Biochemist: The target is a hemerythrin-like domain-containing protein from Chromatiaceae.

Target sequence: MGTFANLHEQNHRITELSNVFLYLIEDRAMCDTEVACDVFLAYSKAVKEHIELVDRKLCGKLISHPDQAVKNTANRFLSGSSEIKRIFTAYLKQWCSESQRELTIKNHYDEFVTDTRQMFTLVLDRIERETEHLYPLIRRLEGGGQKAA

Starting minibinder: SELRKRRMKLFKIFIKTVARLFRLFDRADDDPETRKLKREFERLLKKFAKLLRKLFEVPYDDEEEQDKIVEEMEKVRDELLELERKMIKKMQ

Predicted starting complex, target first:
């Protein structure tokens, strides 16, 4: 499977997991199940793996490019990656016990849902920017080639 | 894809059934039969969670293994539906 095909499969899985999680959390009692926490942990792992792959394989190619506009694009995505990691760290600390495999919502359900929607929107916006700006830039710089890695 | 649609349908039915079972157990009297059914419910939830973790570990392109695990999860969904039916009958 080529690099871009793999990235698109990761994006589909991230989207699917976010949709499943949003369904789960609409029911307050479901939030207390091991399944709810497992779906979120899988989502978190998928996002982390995706961002690390993009940073290493795509942004890494661009940060040493002689064109300043290309370097600026890479740096914007790398900065966004750092921000997403920070937000995930804060979210996990507040809402998830990995050791107990459960969400820690208690009486703060509305705040939990708000934080979740904000984080999911940030990730989906990042994936959209990758698809609209980063992937086409990489393909253009590879000499107009359509060769998948 | 058809596999993704199948998984989403599975999850929707699972979630609704489990939510209804939570409500049934909240209303039920605490008797030996209800405790036995609740233990079965908890066992099925753990089994579904274990299958879900296995599903997440399968490579994206191994659709055969994904289908196999989804099929097992659908059996757990069906057992949960049967458990719901038993609870409704017992509470009549």
């Amino acid at each position: 499977m080529g690099t871009f095909a793999n990235l698109h499969e990761q994006n589909h899985r991230i989207t699917e997991l976010s949709n499943v999680f949003l369904y789960l959390i609409e029911d307050r009692a479901m939030c207390d199940t091991e399944v709810a926490c497992d779906v979120f942990l899988a989502y978190s792992k998928a996002v982390k793996e995706h961002i690390e792959l993009v940073d290493r394989k795509l942004c890494g190619k661009l940060i040493s490019h002689p064109d300043q506009a290309v370097k600026n694009t890479a740096n914007r995505f790398l900065s966004g990656s750092s921000e997403i990691k920070r937000i995930f760290t804060a979210y996990l600390k507040q809402w998830c016990s990995e050791s107990q495999r459960e969400l820690t919502i208690k009486n703060h359900y509305d705040e939990f849902v708000t934080d979740t929607r904000q984080m999911f929107t940030l990730v989906l916006d990042r994936i959209e920017r990758e698809t609209e700006h980063l992937y086409p830039l990489i393909r253009r710089l590879e000499g107009g080639g359509q060769k998948a890695a | 894809s058809e596999l993704r649609k199948r998984r989403m349908k599975l999850f929707k039915i699972f979630i609704k059934t489990v939510a209804r079972l939570f409500r049934l157990f909240d209303r039920a009297d605490d008797d030996p039969e209800t405790r036995k059914l609740k233990r079965e419910f908890e066992r099925l939830l753990k089994k579904f969670a274990k299958l879900l973790r296995k599903l997440f570990e399968v490579p994206y392109d191994d659709e055969e293994e994904q289908d196999k695990i989804v099929e097992e999860m659908e059996k757990v969904r069906d057992e949960l539906l049967e458990l719901e039916r038993k609870m409704i009958k017992k509470m009549q």

All structures and effects on binding here are computed predictions, not measurements.

Would R7->L/F11->E be a predicted gain or loss for binding?

Structural biologist: A large loss. In the binder's first helix, R7 forms a salt bridge with the target's E16, and F11 rests on its V20. The variant has no reliable placement. Putting a charge against valine is plausibly costly, but the swaps can't be separated.

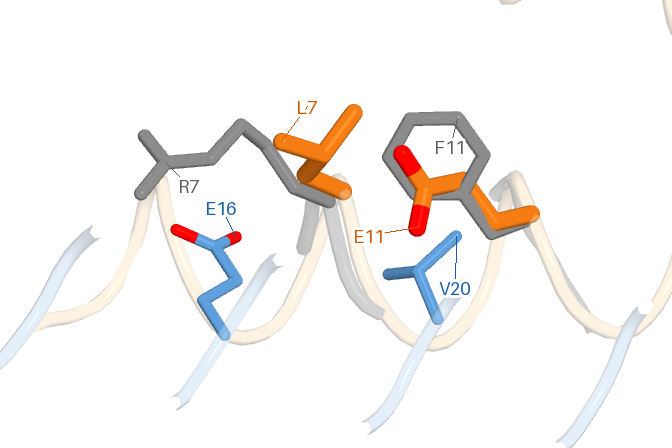
R7->L/F11->E overlaid on the earlier pose near the target's E16 and V20, with old side chains gray, new ones orange and target residues blue. Dashes in these pictures mark polar contacts in a single prediction; the discussion ignores those that don't recur across predictions.

Biochemist: Is R53->M/F56->L predicted to improve on the baseline?

Structural biologist: No, it is far worse. In the second helix, R53 pairs with the target's E34 and D38, while F56 covers its L17, V39 and A42. The binder shifts, bringing M53 against the target's V39 and L56 against its E16 and L17. The lost salt bridges may have held it in register.

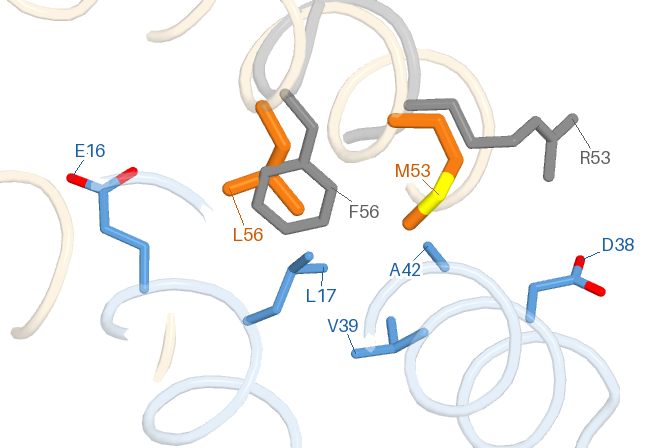
R53->M/F56->L near the target's E16, L17, D38, V39 and A42, with the old binder overlaid on the new pose.

Biochemist: How should L45->I/L52->E rank against the baseline?

Structural biologist: Below it in predicted binding. Both sit in the second helix. Position 45 grazes the target's V35 either way. L52 brushes the target's V35, D38 and V39, whereas glutamate puts a negative charge near D38, suggesting repulsion.

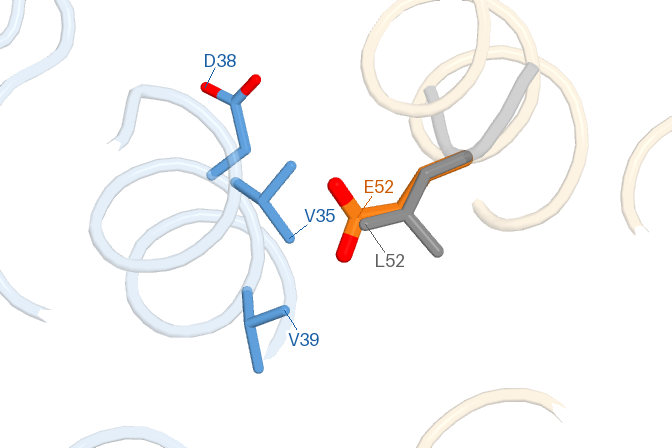
L52->E beside the target's V35, D38 and V39.

Biochemist: Which is expected to bind more tightly, F11->D/V58->P or the baseline?

Structural biologist: The baseline, by far; the variant finds no convincing pose. Aspartate is a poor partner for the target's hydrophobic V20. The binder's V58 makes no consistent contact, but proline could distort its loop, so either swap may contribute.

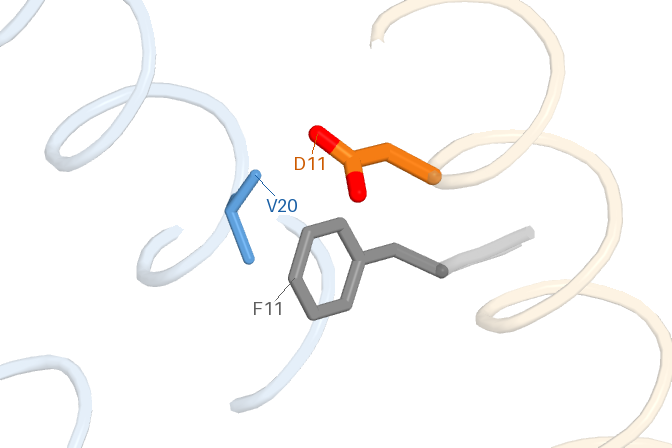
F11->D beside the target's V20.

Biochemist: Is R53->K/F56->W a computed gain or loss?

Structural biologist: A large loss. K53 keeps the salt bridge to the target's D38 but not to E34. W56 retains the phenylalanine's contacts and adds a backbone-mediated hydrogen bond with the target's R13, while the binder's R4 loses the target's E9. Lysine may be unable to span both acids, or tryptophan may be too bulky.

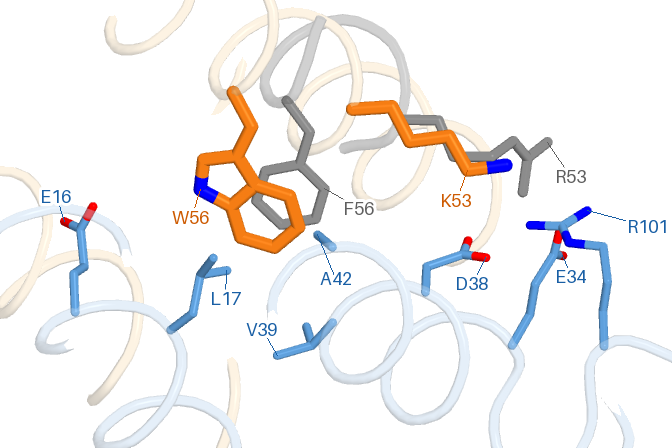
R53->K/F56->W among the target's L17, E34, D38, V39, A42 and R101.

Biochemist: Do the predictions make L52->K/Y60->Q an improvement?

Structural biologist: No, a big setback, with no dependable pose. L52 lies near two target valines, and Y60, in a binder loop, leans on the target's E9, Q10 and R13. Both swaps trade packing surface for polarity, which might explain it.

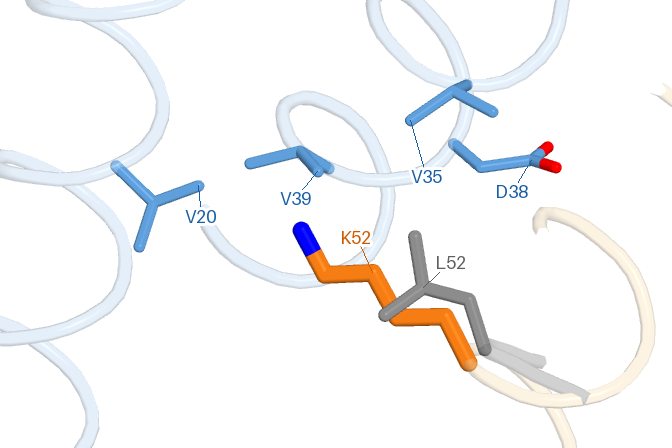
L52->K overlaid on the earlier pose near the target's V20, V35, D38 and V39.

Biochemist: Where does K12->Y/L51->Y rank?

Structural biologist: Above the baseline in predicted binding, so both swaps are kept. In the first helix, K12 hydrogen-bonds to the target's Y23 and lies against it; Y12 keeps only the packing, perhaps with a better ring-to-ring fit. The binder's R4 also gains a salt bridge to the target's E16. Position 51, in the second helix, has no stable target contact either way, though it can't be ruled out.

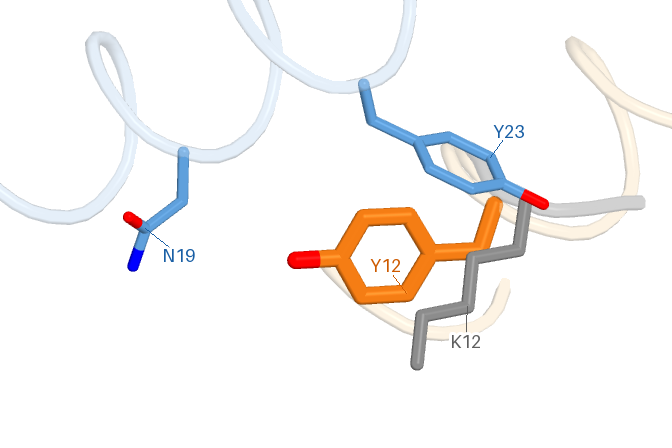
K12->Y beside the target's N19 and Y23.

Biochemist: Which should bind more tightly, F11->Y or the baseline?

Structural biologist: The baseline is predicted to. Y11 still meets the target's V20 and adds a hydrogen bond to its E16, but the binder's R4 loses its salt bridge to that glutamate. The hydroxyl may not repay the cost of bringing a polar group into this patch.

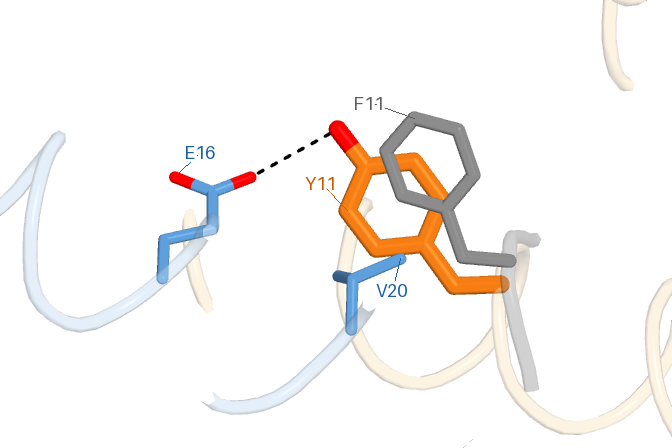
F11->Y beside the target's E16 and V20.

Biochemist: Would Y12->G/Y60->N be a modelled gain or loss?

Structural biologist: A large loss. G12 scarcely reaches the target's Y23, and N60 replaces packing on the target's E9 and R13 with a hydrogen bond to R13. Two broad rings are gone, and glycine may also loosen the helix; their shares are unknown.

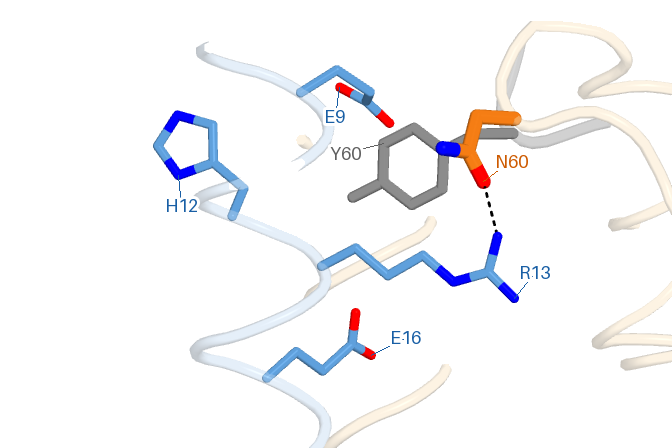
Y60->N near the target's E9, H12, R13 and E16.

Biochemist: Is E2->A predicted to be an improvement?

Structural biologist: No, roughly equal, and the baseline stays. At the start of the first helix, neither side chain holds a contact with the target.

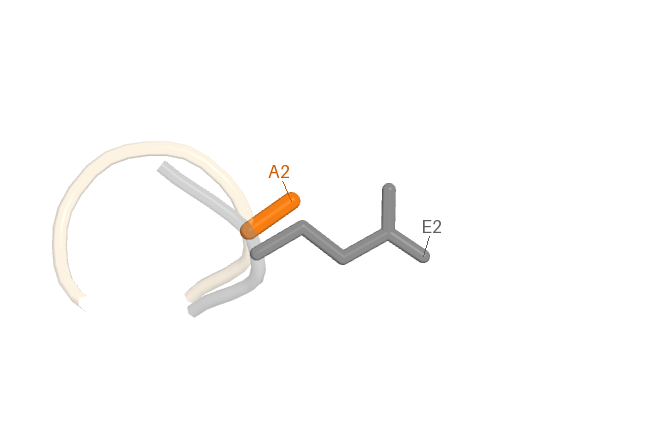
E2->A, with no target residue close enough to show.

Biochemist: How does F11->M rank?

Structural biologist: Above the baseline in computed binding, and it is carried forward. M11 sits on the target's V20 just as phenylalanine does. A flexible hydrophobic chain may fit more comfortably, but the contacts don't explain the gain. The binder's R4 even loses its salt bridge to the target's E16.

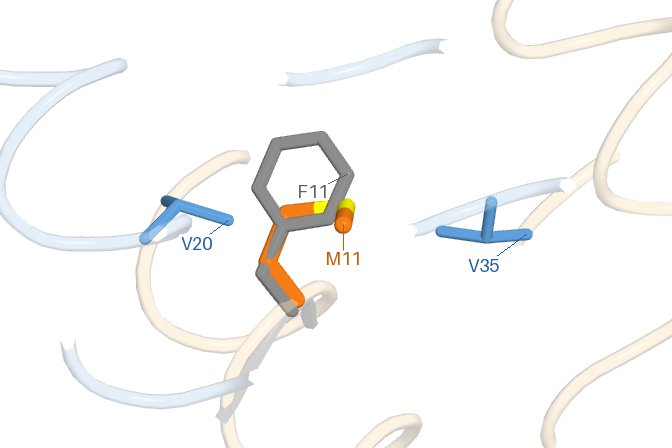
F11->M near the target's V20 and V35.

Biochemist: Between M11->F/F56->L and the baseline, which is the tighter predicted binder?

Structural biologist: The baseline. F11 returns to the target's V20. L56 keeps the target's A42 and makes a backbone-mediated hydrogen bond with its R13, but gives up L17, D38 and V39. Undoing the previous step's gain could be enough to account for this.

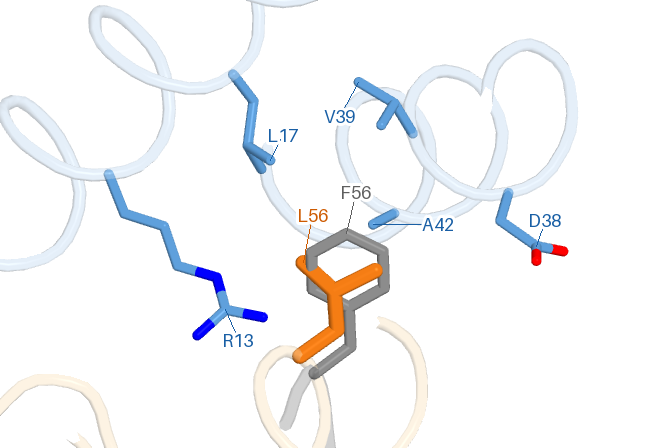
F56->L near the target's R13, L17, D38, V39 and A42.

Biochemist: Is V18->G a predicted gain or loss?

Structural biologist: Neither, so it isn't kept. V18, in the first helix, contacts the target's M30, which glycine hardly reaches. The binder's I15 loses M30 too, while its A19 and A49 pick up the target's D27 and V35. Either those compensate or the M30 contacts matter little.

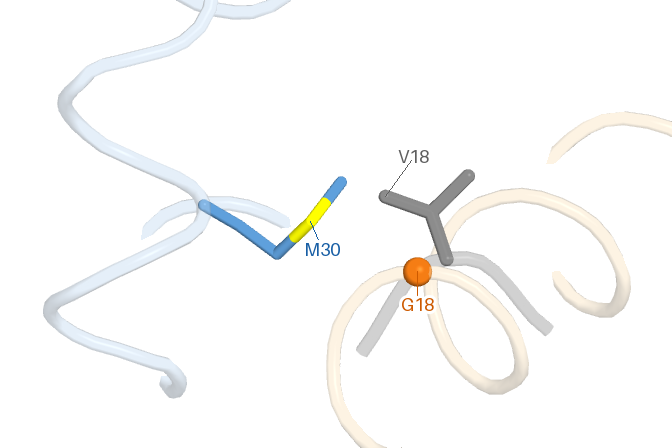
V18->G beside the target's M30.

Biochemist: Is R7->K/K16->D expected to improve binding?

Structural biologist: Yes, and this becomes the baseline. K7 gives up the salt bridge to the target's E16, but the binder's R4 forms one. Further along the first helix, D16 keeps lysine's packing on the target's Y23 and adds a hydrogen bond, as suits a carboxylate beside a tyrosine. The binder's K46 also pairs with the target's E34. Neither swap can take sole credit.

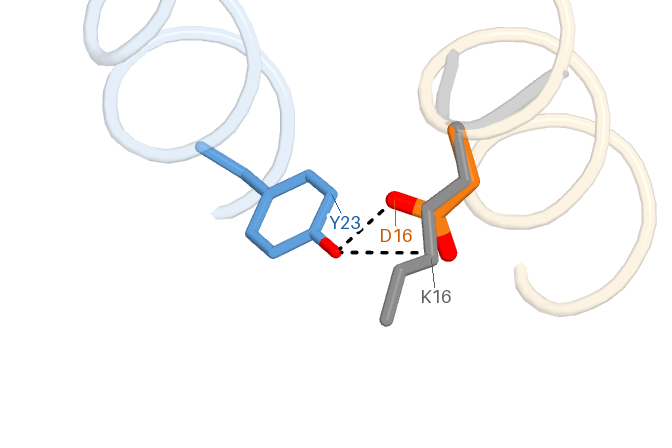
K16->D beside the target's Y23.

Biochemist: Where do the predictions rank K46->E/L52->M?

Structural biologist: Level with the baseline, which stands. In the second helix, E46 forfeits the salt bridge to the target's E34, while M52 extends leucine's contact with the target's V35 to D38 and V39. The effects may cancel, or both may be small.

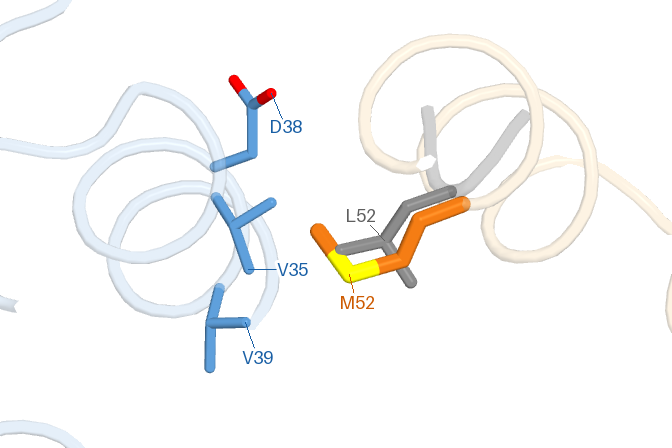
L52->M beside the target's V35, D38 and V39.

Biochemist: Which is modelled to bind more tightly, R53->L or the baseline?

Structural biologist: The baseline, by a wide margin. Leucine touches the target's D38 and V39 but can't form salt bridges with E34 and D38. The binder shifts, and its R4 loses the target's E9 and E16. This single swap suggests that R53 anchors the pose, despite the like charge of the target's R101 nearby.

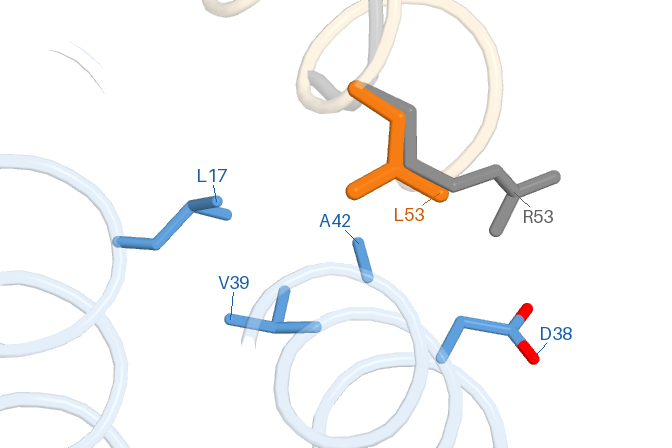
R53->L near the target's L17, D38, V39 and A42, with the old binder overlaid on the new pose.

Biochemist: Would F56->L be a predicted gain or loss?

Structural biologist: Neither, and F56 stays. Leucine again keeps the target's A42 and adds the hydrogen bond with R13, while losing L17, D38 and V39. So the ring appears dispensable, and the earlier losses involving F56->L probably owe more to R53->M and M11->F.

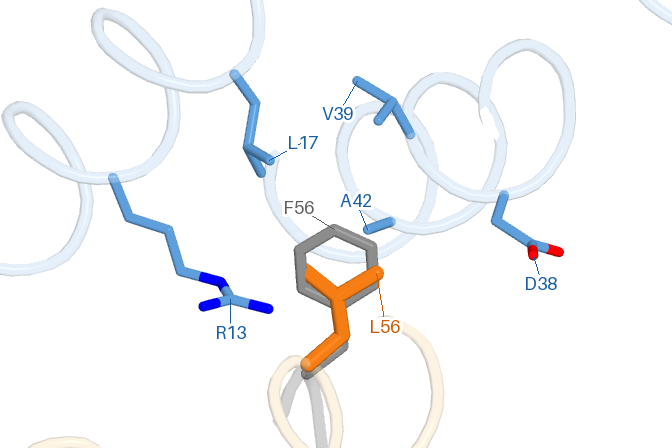
F56->L beside the target's R13, L17, D38, V39 and A42.

Biochemist: Which design is best overall?

Structural biologist: The one carrying R7->K/F11->M/K12->Y/K16->D/L51->Y. It has a confidently modelled interface and is predicted to bind far better than the start.

Final sequence: SELRKRKMKLMYIFIDTVARLFRLFDRADDDPETRKLKREFERLLKKFAKYLRKLFEVPYDDEEEQDKIVEEMEKVRDELLELERKMIKKMQ

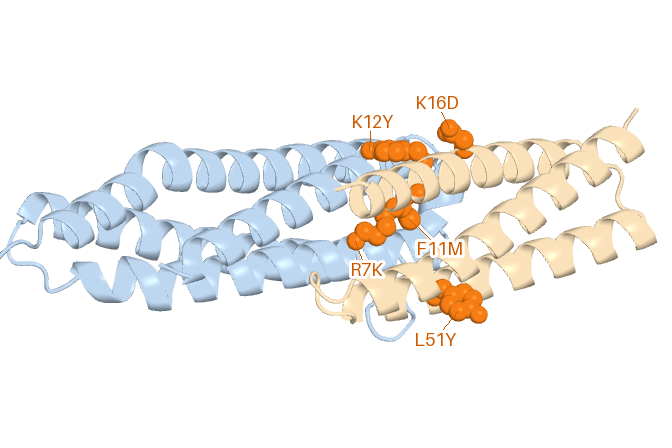
The final complex, with the target pale blue, the binder pale orange and side chains that differ from the start as orange spheres.

Biochemist: What does this target want from a binder?

Structural biologist: The predictions favor hydrophobic packing flanked by salt bridges. The clearest preferences are arginine at binder position 53, spanning the target's E34 and D38, and a nonpolar side chain at 11, against its V20, where methionine beats phenylalanine and tyrosine trails both.

The favored design also meets the target's Y23 with Y12 and D16, though each arrives with a second swap. Its R4 pairs with the target's E9 and E16, so arginine at 7 is optional. The binder's F14, I15, F22 and R23 also line the interface, but their contributions are untested. Position 56 accepts phenylalanine or leucine, 52 appears to accept leucine or methionine, and 2 and 18 tolerate smaller residues.

The predictions argue against a hydrophobic replacement for the binder's R53. Less certainly, since the evidence comes from paired swaps, they disfavor acids at 11, either charge at 52, and replacing Y60 with a smaller polar residue.